Mutating a minibinder against a Lysinibacillus HIT family hydrolase

The target is a HIT family hydrolase from Lysinibacillus: MEECFICNKHAGNIQASGVMIYEDEYVYVGHIDSDGAPNYLGHIMIDLKRHAPTLGDMTIEEAQAFGVIMARVSKAIMECEKAEHIYALVSGNSVPHLHMHLVPRYPNTPKQYWGPNDVYDWEDAPMGDNSEVVKVCTRIRSYLENNADE

The starting minibinder is: MAIELSEKQEELFERLVKRALHFDLSLSEIERRAKKISDDGKPDMEDFFEVAEELGYELEVDEDGYITEARKVR

Computed backbone of the complex, before any changes:
């Protein structure tokens, strides 16, 4: 029996090292953290706080909260960071706790690197350190706050 | 010396190590992507672990073949 990393993050048993963008009763949204390595800027995670394995396990209220923030954050990334496309991926192969990747594709990304994983293969992908991540997240958070009625 | 990587290839390889964790990549998917980093079809899966260790990473793999931890120890 292994511990769920995502459950431990939200219970406070593990220090969350990614920069938080949004949180409510049902979901947590933050930037991916690579433990000191550069991050693909704008790669954002949405966690369901309750331990549910996959999309079909959400309650109606959870699905409403999850879907709304997914759309709001995706728009914020496109508006704030000039992404031209947002990839959404739920995998969960090794951590069976619902989390969704939102991965931006930026203008001038060569077509051979189109895909949520494939954008990382582009040597000129916009990678940044933690200070650049904080700036990205601050813009997105401010956007969400300024557009809270959306 | 098993594999020599350029600075750019090392960067791409480090991104793959972190992606393997963050995207829950299977070992076969890791191997496929590792082979794209060089034109000669290398590194393969054995080379992936060797290069990750040379870059200072300690990897943990579960019974189903997914990387569950990638810590930079050096």
């Amino acid at each position: 029996m292994e511990e769920c990393f995502i459950c431990n993050k939200h219970a406070g048993n593990i220090q969350a090292s990614g920069v938080m963008i949004y949180e409510d009763e049902y979901v947590y949204v933050g930037h991916i953290d690579s433990d000191g390595a550069p991050n693909y800027l704008g790669h954002i995670m949405i966690d369901l706080k309750r331990h549910a394995p996959t999309l079909g396990d959400m309650t109606i209220e959870e699905a409403q909260a999850f879907g709304v923030i997914m759309a709001r954050v995706s728009k914020a990334i496109m508006e704030c960071e000039k992404a031209e496309h947002i990839y959404a991926l739920v995998s969960g192969n090794s951590v069976p706790h619902l989390h969704m990747h939102l991965v931006p594709r930026y203008p001038n990304t060569p077509k051979q690197y189109w895909g949520p994983n494939d954008v990382y293969d582009w040597e000129d992908a916009p990678m940044g350190d933690n200070s650049e991540v904080v700036k990205v997240c601050t813009r997105i958070r401010s956007y969400l706050e300024n557009n809270a009625d959306e | 010396m098993a594999i020599e990587l350029s600075e750019k290839q090392e960067e791409l390889f480090e991104r793959l190590v972190k992606r393997a964790l963050h995207f829950d990549l299977s070992l076969s998917e890791i191997e496929r992507r590792a082979k794209k980093i060089s034109d000669d079809g290398k590194p393969d899966m054995e080379d992936f672990f060797e290069v990750a260790e040379e870059l200072g990473y300690e990897l943990e793999v579960d019974e189903d073949g997914y990387i569950t931890e990638a810590r930079k120890v050096r």

All structures and effects on binding described here are computed predictions, not laboratory measurements.

The first design mutates the binder with L21K in helix 1 and R33K in helix 2. The starting sequence has no reliable placement on the target, so the old contacts are unknown. Predicted binding is improved, and this becomes the parent sequence for further mutations. K33 forms salt bridges with target D118 and D121, while K21 only grazes target S94. Charge pairing probably helps, although neither mutation is tested alone.

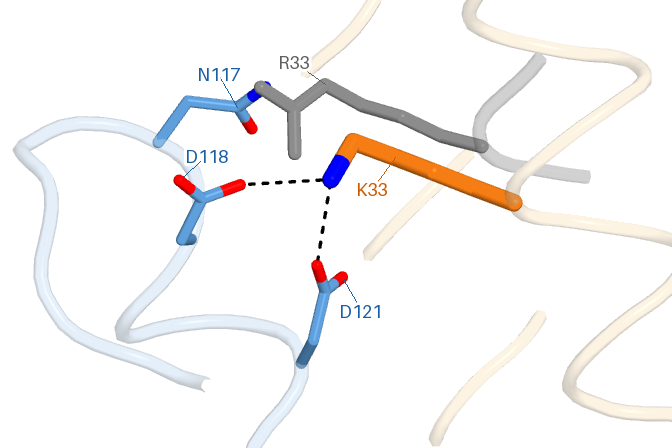
R33K beside target N117, D118 and D121, with the old side chain gray, the new one orange and target residues blue. Only one of the repeated predictions is pictured each time, with dashes for its possible hydrogen bonds; a bond that most other predictions lack is treated as absent in the text.

Next come the loop mutations D24E and L25V. D24 hydrogen-bonds to target S91 and S94 and to the backbone from G92 to S94; L25 brushes target N117. Predicted binding is greatly reduced, and no dependable complex emerges. Glutamate may be too long for that network, but valine could share the blame.

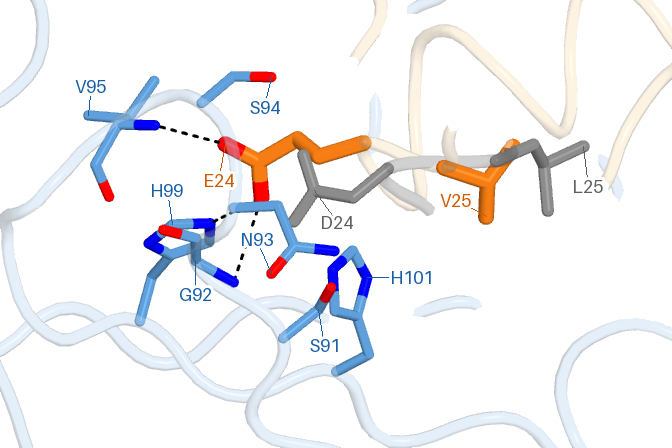
D24E and L25V near target S91, G92, N93 and S94.

A34L enlarges a helix 2 residue that has no lasting target contact. The predicted effect is positive, and the mutation is kept. Leucine also stays off the target, but binder K8 gains a salt bridge with target E123, and binder F23 now rests against target H101. The benefit appears indirect.

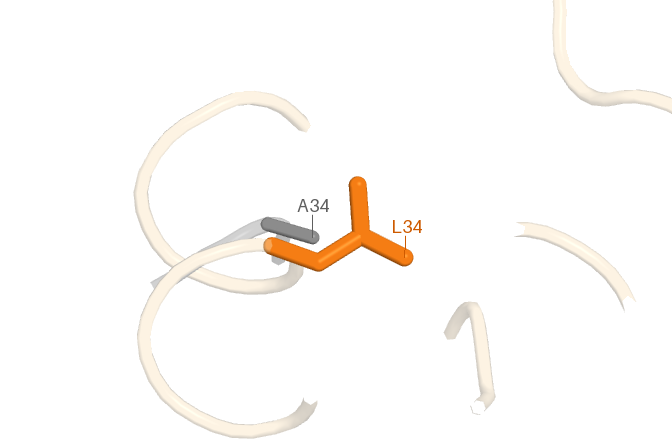
A34L, with no target residue close enough to draw.

L25H replaces a loop leucine that lies against target N117. The modelled interface deteriorates sharply, leaving the binder's position uncertain. A polar ring may fit poorly where leucine sat.

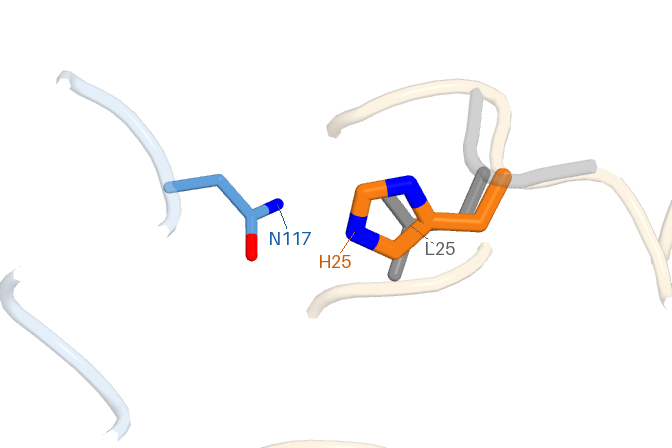
L25H beside target N117.

F23T alters a helix 1 residue nestled among target H43, L89, H101, V103, P116, N117 and Y120. This is predicted to be strongly deleterious. No convincing placement remains, probably because threonine is too small to fill this largely nonpolar pocket.

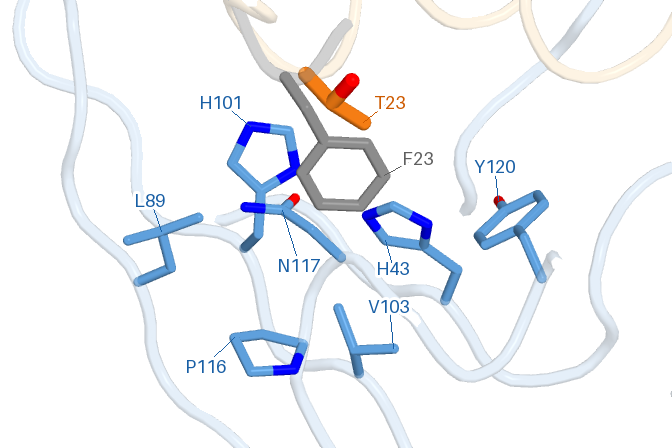
F23T among target H43, L89, H101, P116 and Y120.

E4K and L12K are made together. E4, in a loop, has no regular target partner, while L12 in helix 1 skims target Y120, D121 and E123. Predicted binding is weaker, and the complex is too uncertain to show why. Nearby acidic residues do not guarantee that adding lysine helps.

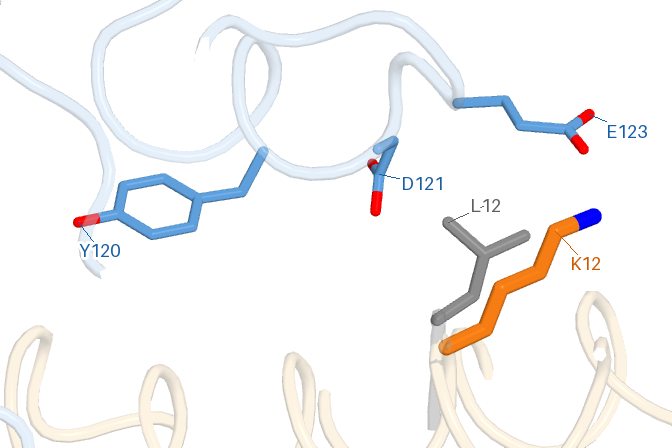
L12K near target Y120, D121 and E123.

Another design pairs F23G with K33V, changing the pocket phenylalanine and the lysine that bridges target D118 and D121. The predicted effect is strongly negative, with no trustworthy binding arrangement. Losing either the ring or the charge could be responsible.

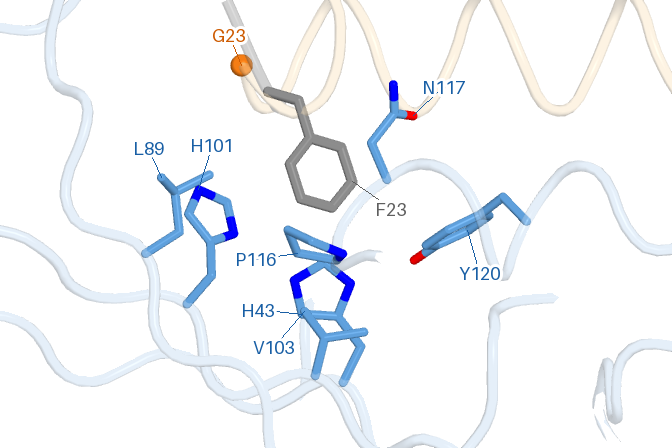
F23G laid onto the parent's pose, near target H43, L89, P116 and Y120.

L12H and R19H both fall in helix 1. L12 touches the target lightly, whereas R19 hydrogen-bonds to target N117, leans on Y120 and forms a salt bridge with D121. Predicted binding is much weaker, and the new contacts cannot be assigned. Histidine, shorter and mostly neutral, is unlikely to replace arginine's charge pairing, though L12H may also contribute.

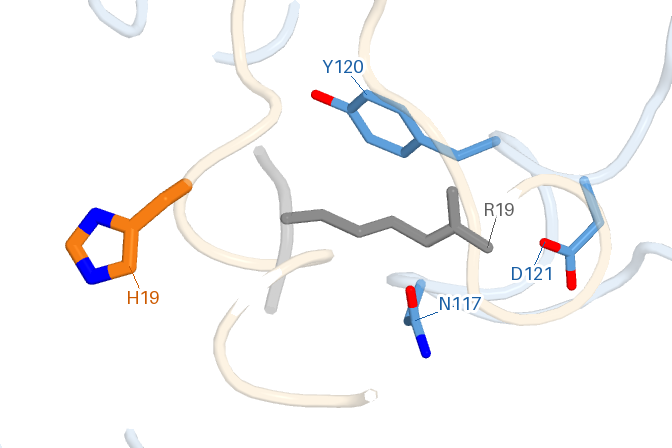
R19H laid onto the parent's pose, beside target N117, Y120 and D121.

R19Q changes only that arginine, the partner of target N117, Y120 and D121. Predicted binding is reduced. Glutamine retains just the Y120 contact, and binder D24 loses its bond to the target S94 backbone. New hydrogen bonds, from binder H22 to target S34 and from binder K33 to the target N117 backbone, apparently do not compensate. Arginine's charge and reach both seem useful.

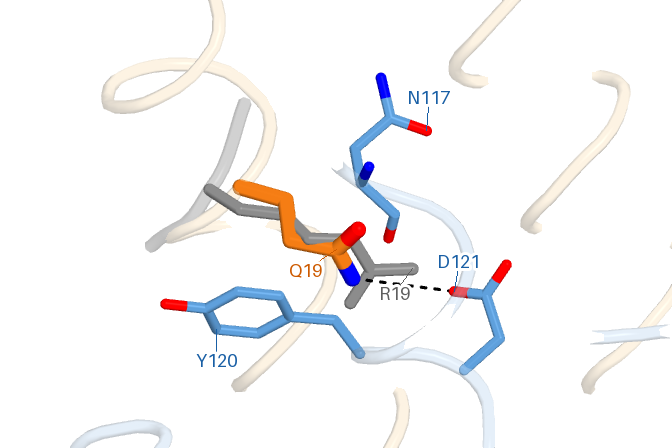
R19Q beside target N117, Y120 and D121.

H22M replaces a helix 1 histidine that contacts target I32 and hydrogen-bonds through its own backbone to target H101. The modelled interface improves, giving a new parent sequence. Methionine keeps both interactions and also settles against H101, suggesting that a flexible nonpolar chain fits this surface better.

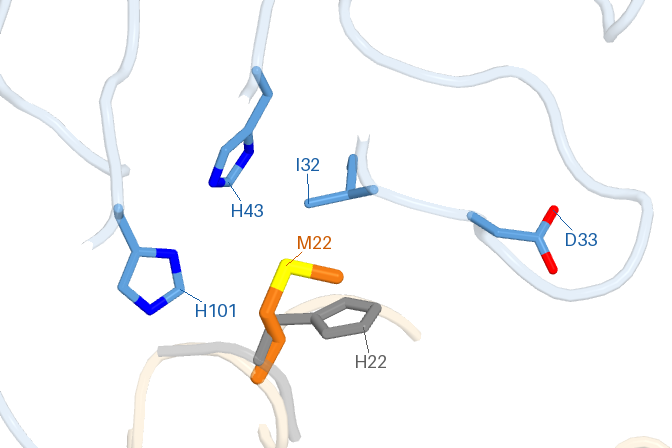
H22M near target I32, D33, H43 and H101.

R19F is combined with Y66F. In the parent sequence, R19 lies along target Y120 and pairs with D121, while loop residue Y66 makes no consistent target contact. Predicted binding is greatly reduced, and the binder cannot be placed reliably. Loss of the salt bridge is the likelier cause, although Y66F is not tested separately.

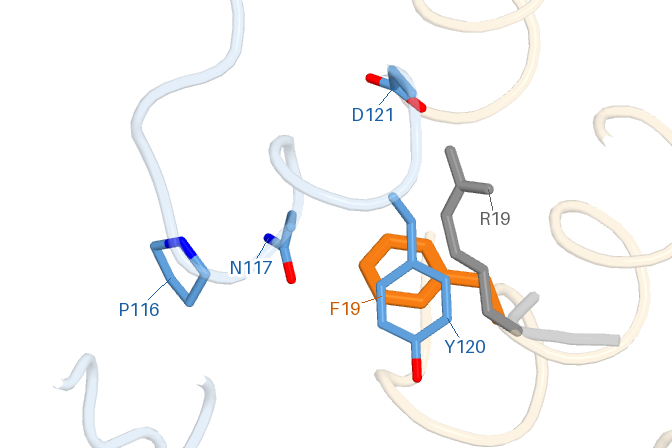
R19F near target P116, N117, Y120 and D121.

L34A restores the original alanine, and P43M replaces a binder loop proline; neither old residue holds a target contact. The pair is predicted to be beneficial and is carried forward. Neither new residue engages the target, and binder K36 loses a salt bridge with target D121, so the contacts do not explain the gain.

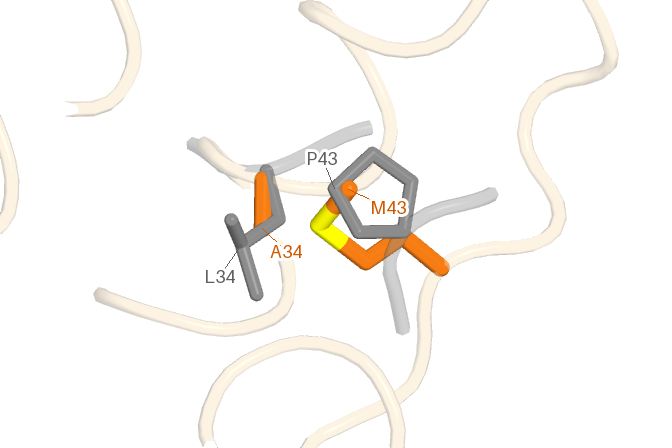
L34A and P43M, with no target residue close enough to draw.

R19D and M22Y follow. R19 engages target N117, Y120 and D121, and M22 sits against target I32 and H101. The modelled interface deteriorates severely, leaving no credible complex. Aspartate probably repels D121, and tyrosine may be too bulky for the methionine's site.

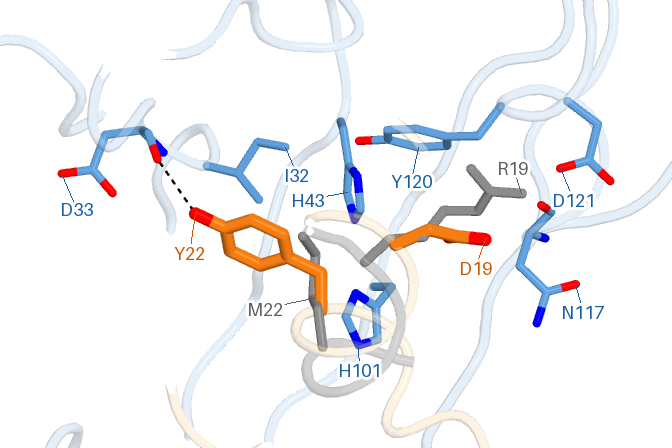
M22Y and R19D near target I32, H101, N117, Y120 and D121.

R15A and K18R lie earlier in helix 1. R15 hydrogen-bonds to the backbone of target Y120 and W122 and touches M127; K18 touches target A37. Predicted binding is far weaker. R18 preserves the A37 contact while A15 holds none, which points to the loss of R15 as the main cost.

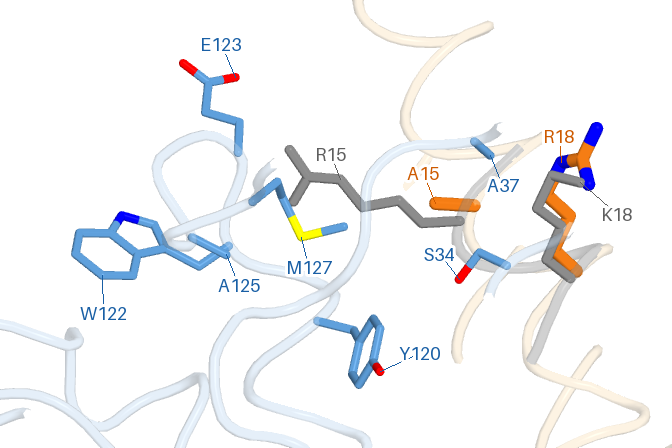
R15A and K18R near target A37, Y120, W122 and M127.

R15K and F23H change the same backbone-binding arginine and the ring in the target pocket. The predicted effect is strongly negative, and the placement becomes doubtful. Lysine offers fewer hydrogen-bonding directions than arginine, and histidine is smaller and more polar than phenylalanine; either difference could matter.

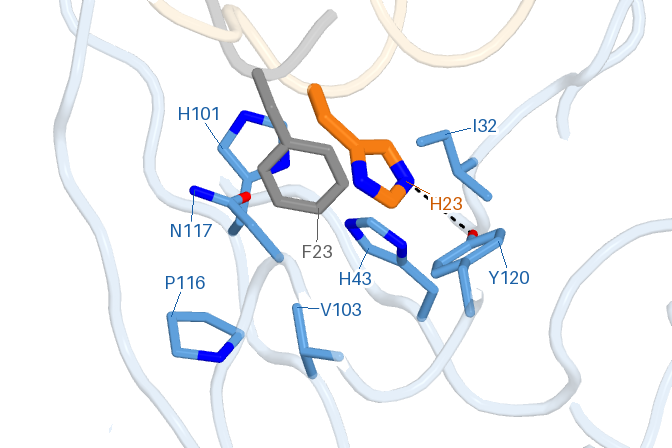
F23H among target H43, H101, V103, P116 and Y120.

K33L and A34L put adjacent leucines in helix 2. K33 hydrogen-bonds to target N117 and bridges D118 and D121, while A34 has no persistent partner. Predicted binding is sharply reduced, with no well-defined complex. Since A34L alone was favorable in an earlier parent, removing the lysine is the more plausible cause.

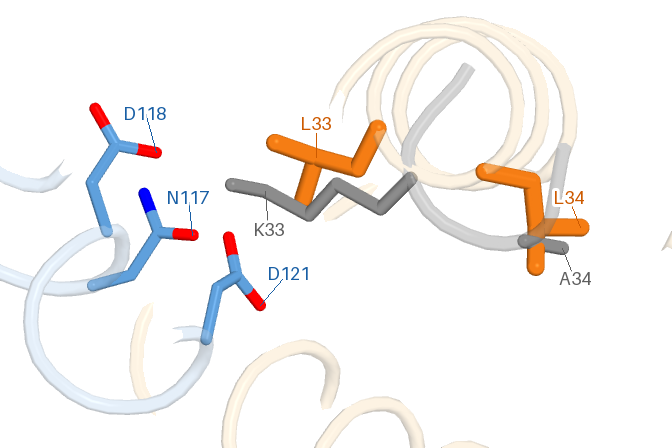
K33L and A34L laid onto the parent's pose, beside target N117, D118 and D121.

F23Y adds a hydroxyl to the ring in the target pocket, and V51K changes a helix 3 residue with no stable target contact. Predicted binding is stronger, and both are kept. Tyrosine retains most pocket contacts, gives up target H101 and V103, and hydrogen-bonds to the target P116 backbone. Binder L12 also comes to rest on target D121, while K51 stays uninvolved. The new hydrogen bond may explain the gain, but V51K could contribute.

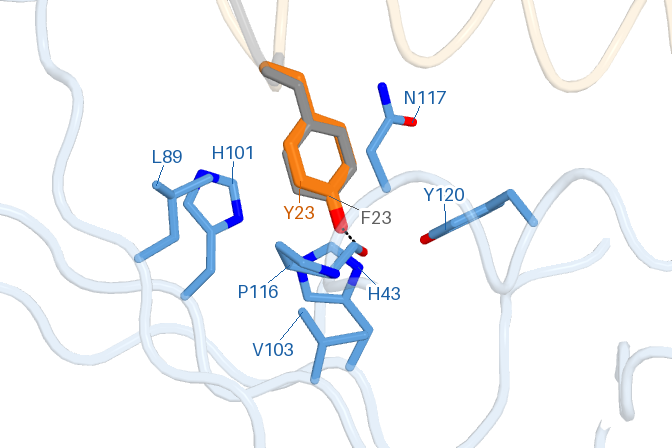
F23Y among target H43, L89, P116, N117 and Y120.

This last design is the best overall, with predicted binding far stronger than at the start. It carries L21K, H22M, F23Y, R33K, P43M and V51K: MAIELSEKQEELFERLVKRAKMYDLSLSEIERKAKKISDDGKMDMEDFFEKAEELGYELEVDEDGYITEARKVR

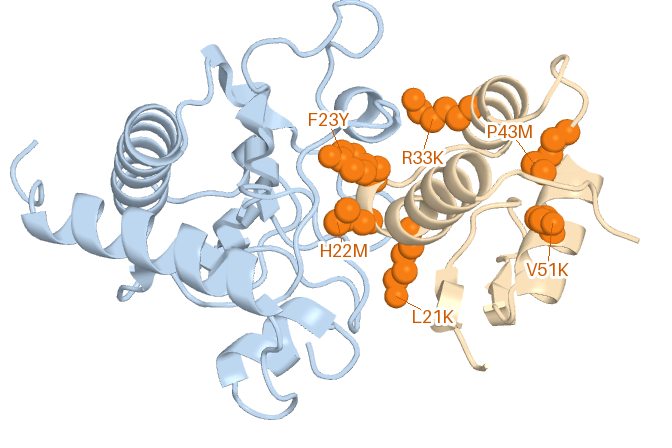
The final complex, with the target pale blue, the binder pale orange and side chains that differ from the start as orange spheres.

The predictions favor an interface built mainly on binder helix 1. Position 23 calls for a large aromatic ring, phenylalanine or tyrosine, in the pocket around target H43, L89, P116 and Y120. Beside it, methionine suits position 22, against target I32, H43, M45 and H101. Arginine is favored at 15, to hydrogen-bond to the backbone of target Y120, W122 and E123, and at 19, to reach target N117, Y120 and D121. Binder K8, L12 and K18 add supporting contacts.

Beyond that helix, the predictions favor aspartate at 24 for the target loop from S91 to S94, leucine at 25, and lysine at 33 for target D118 and D121. They disfavor a small residue or histidine at 23, histidine at 25, and loss of positive charge at 19 or 33. Even the conservative D24E and R15K deserve caution, although each is seen only alongside another mutation.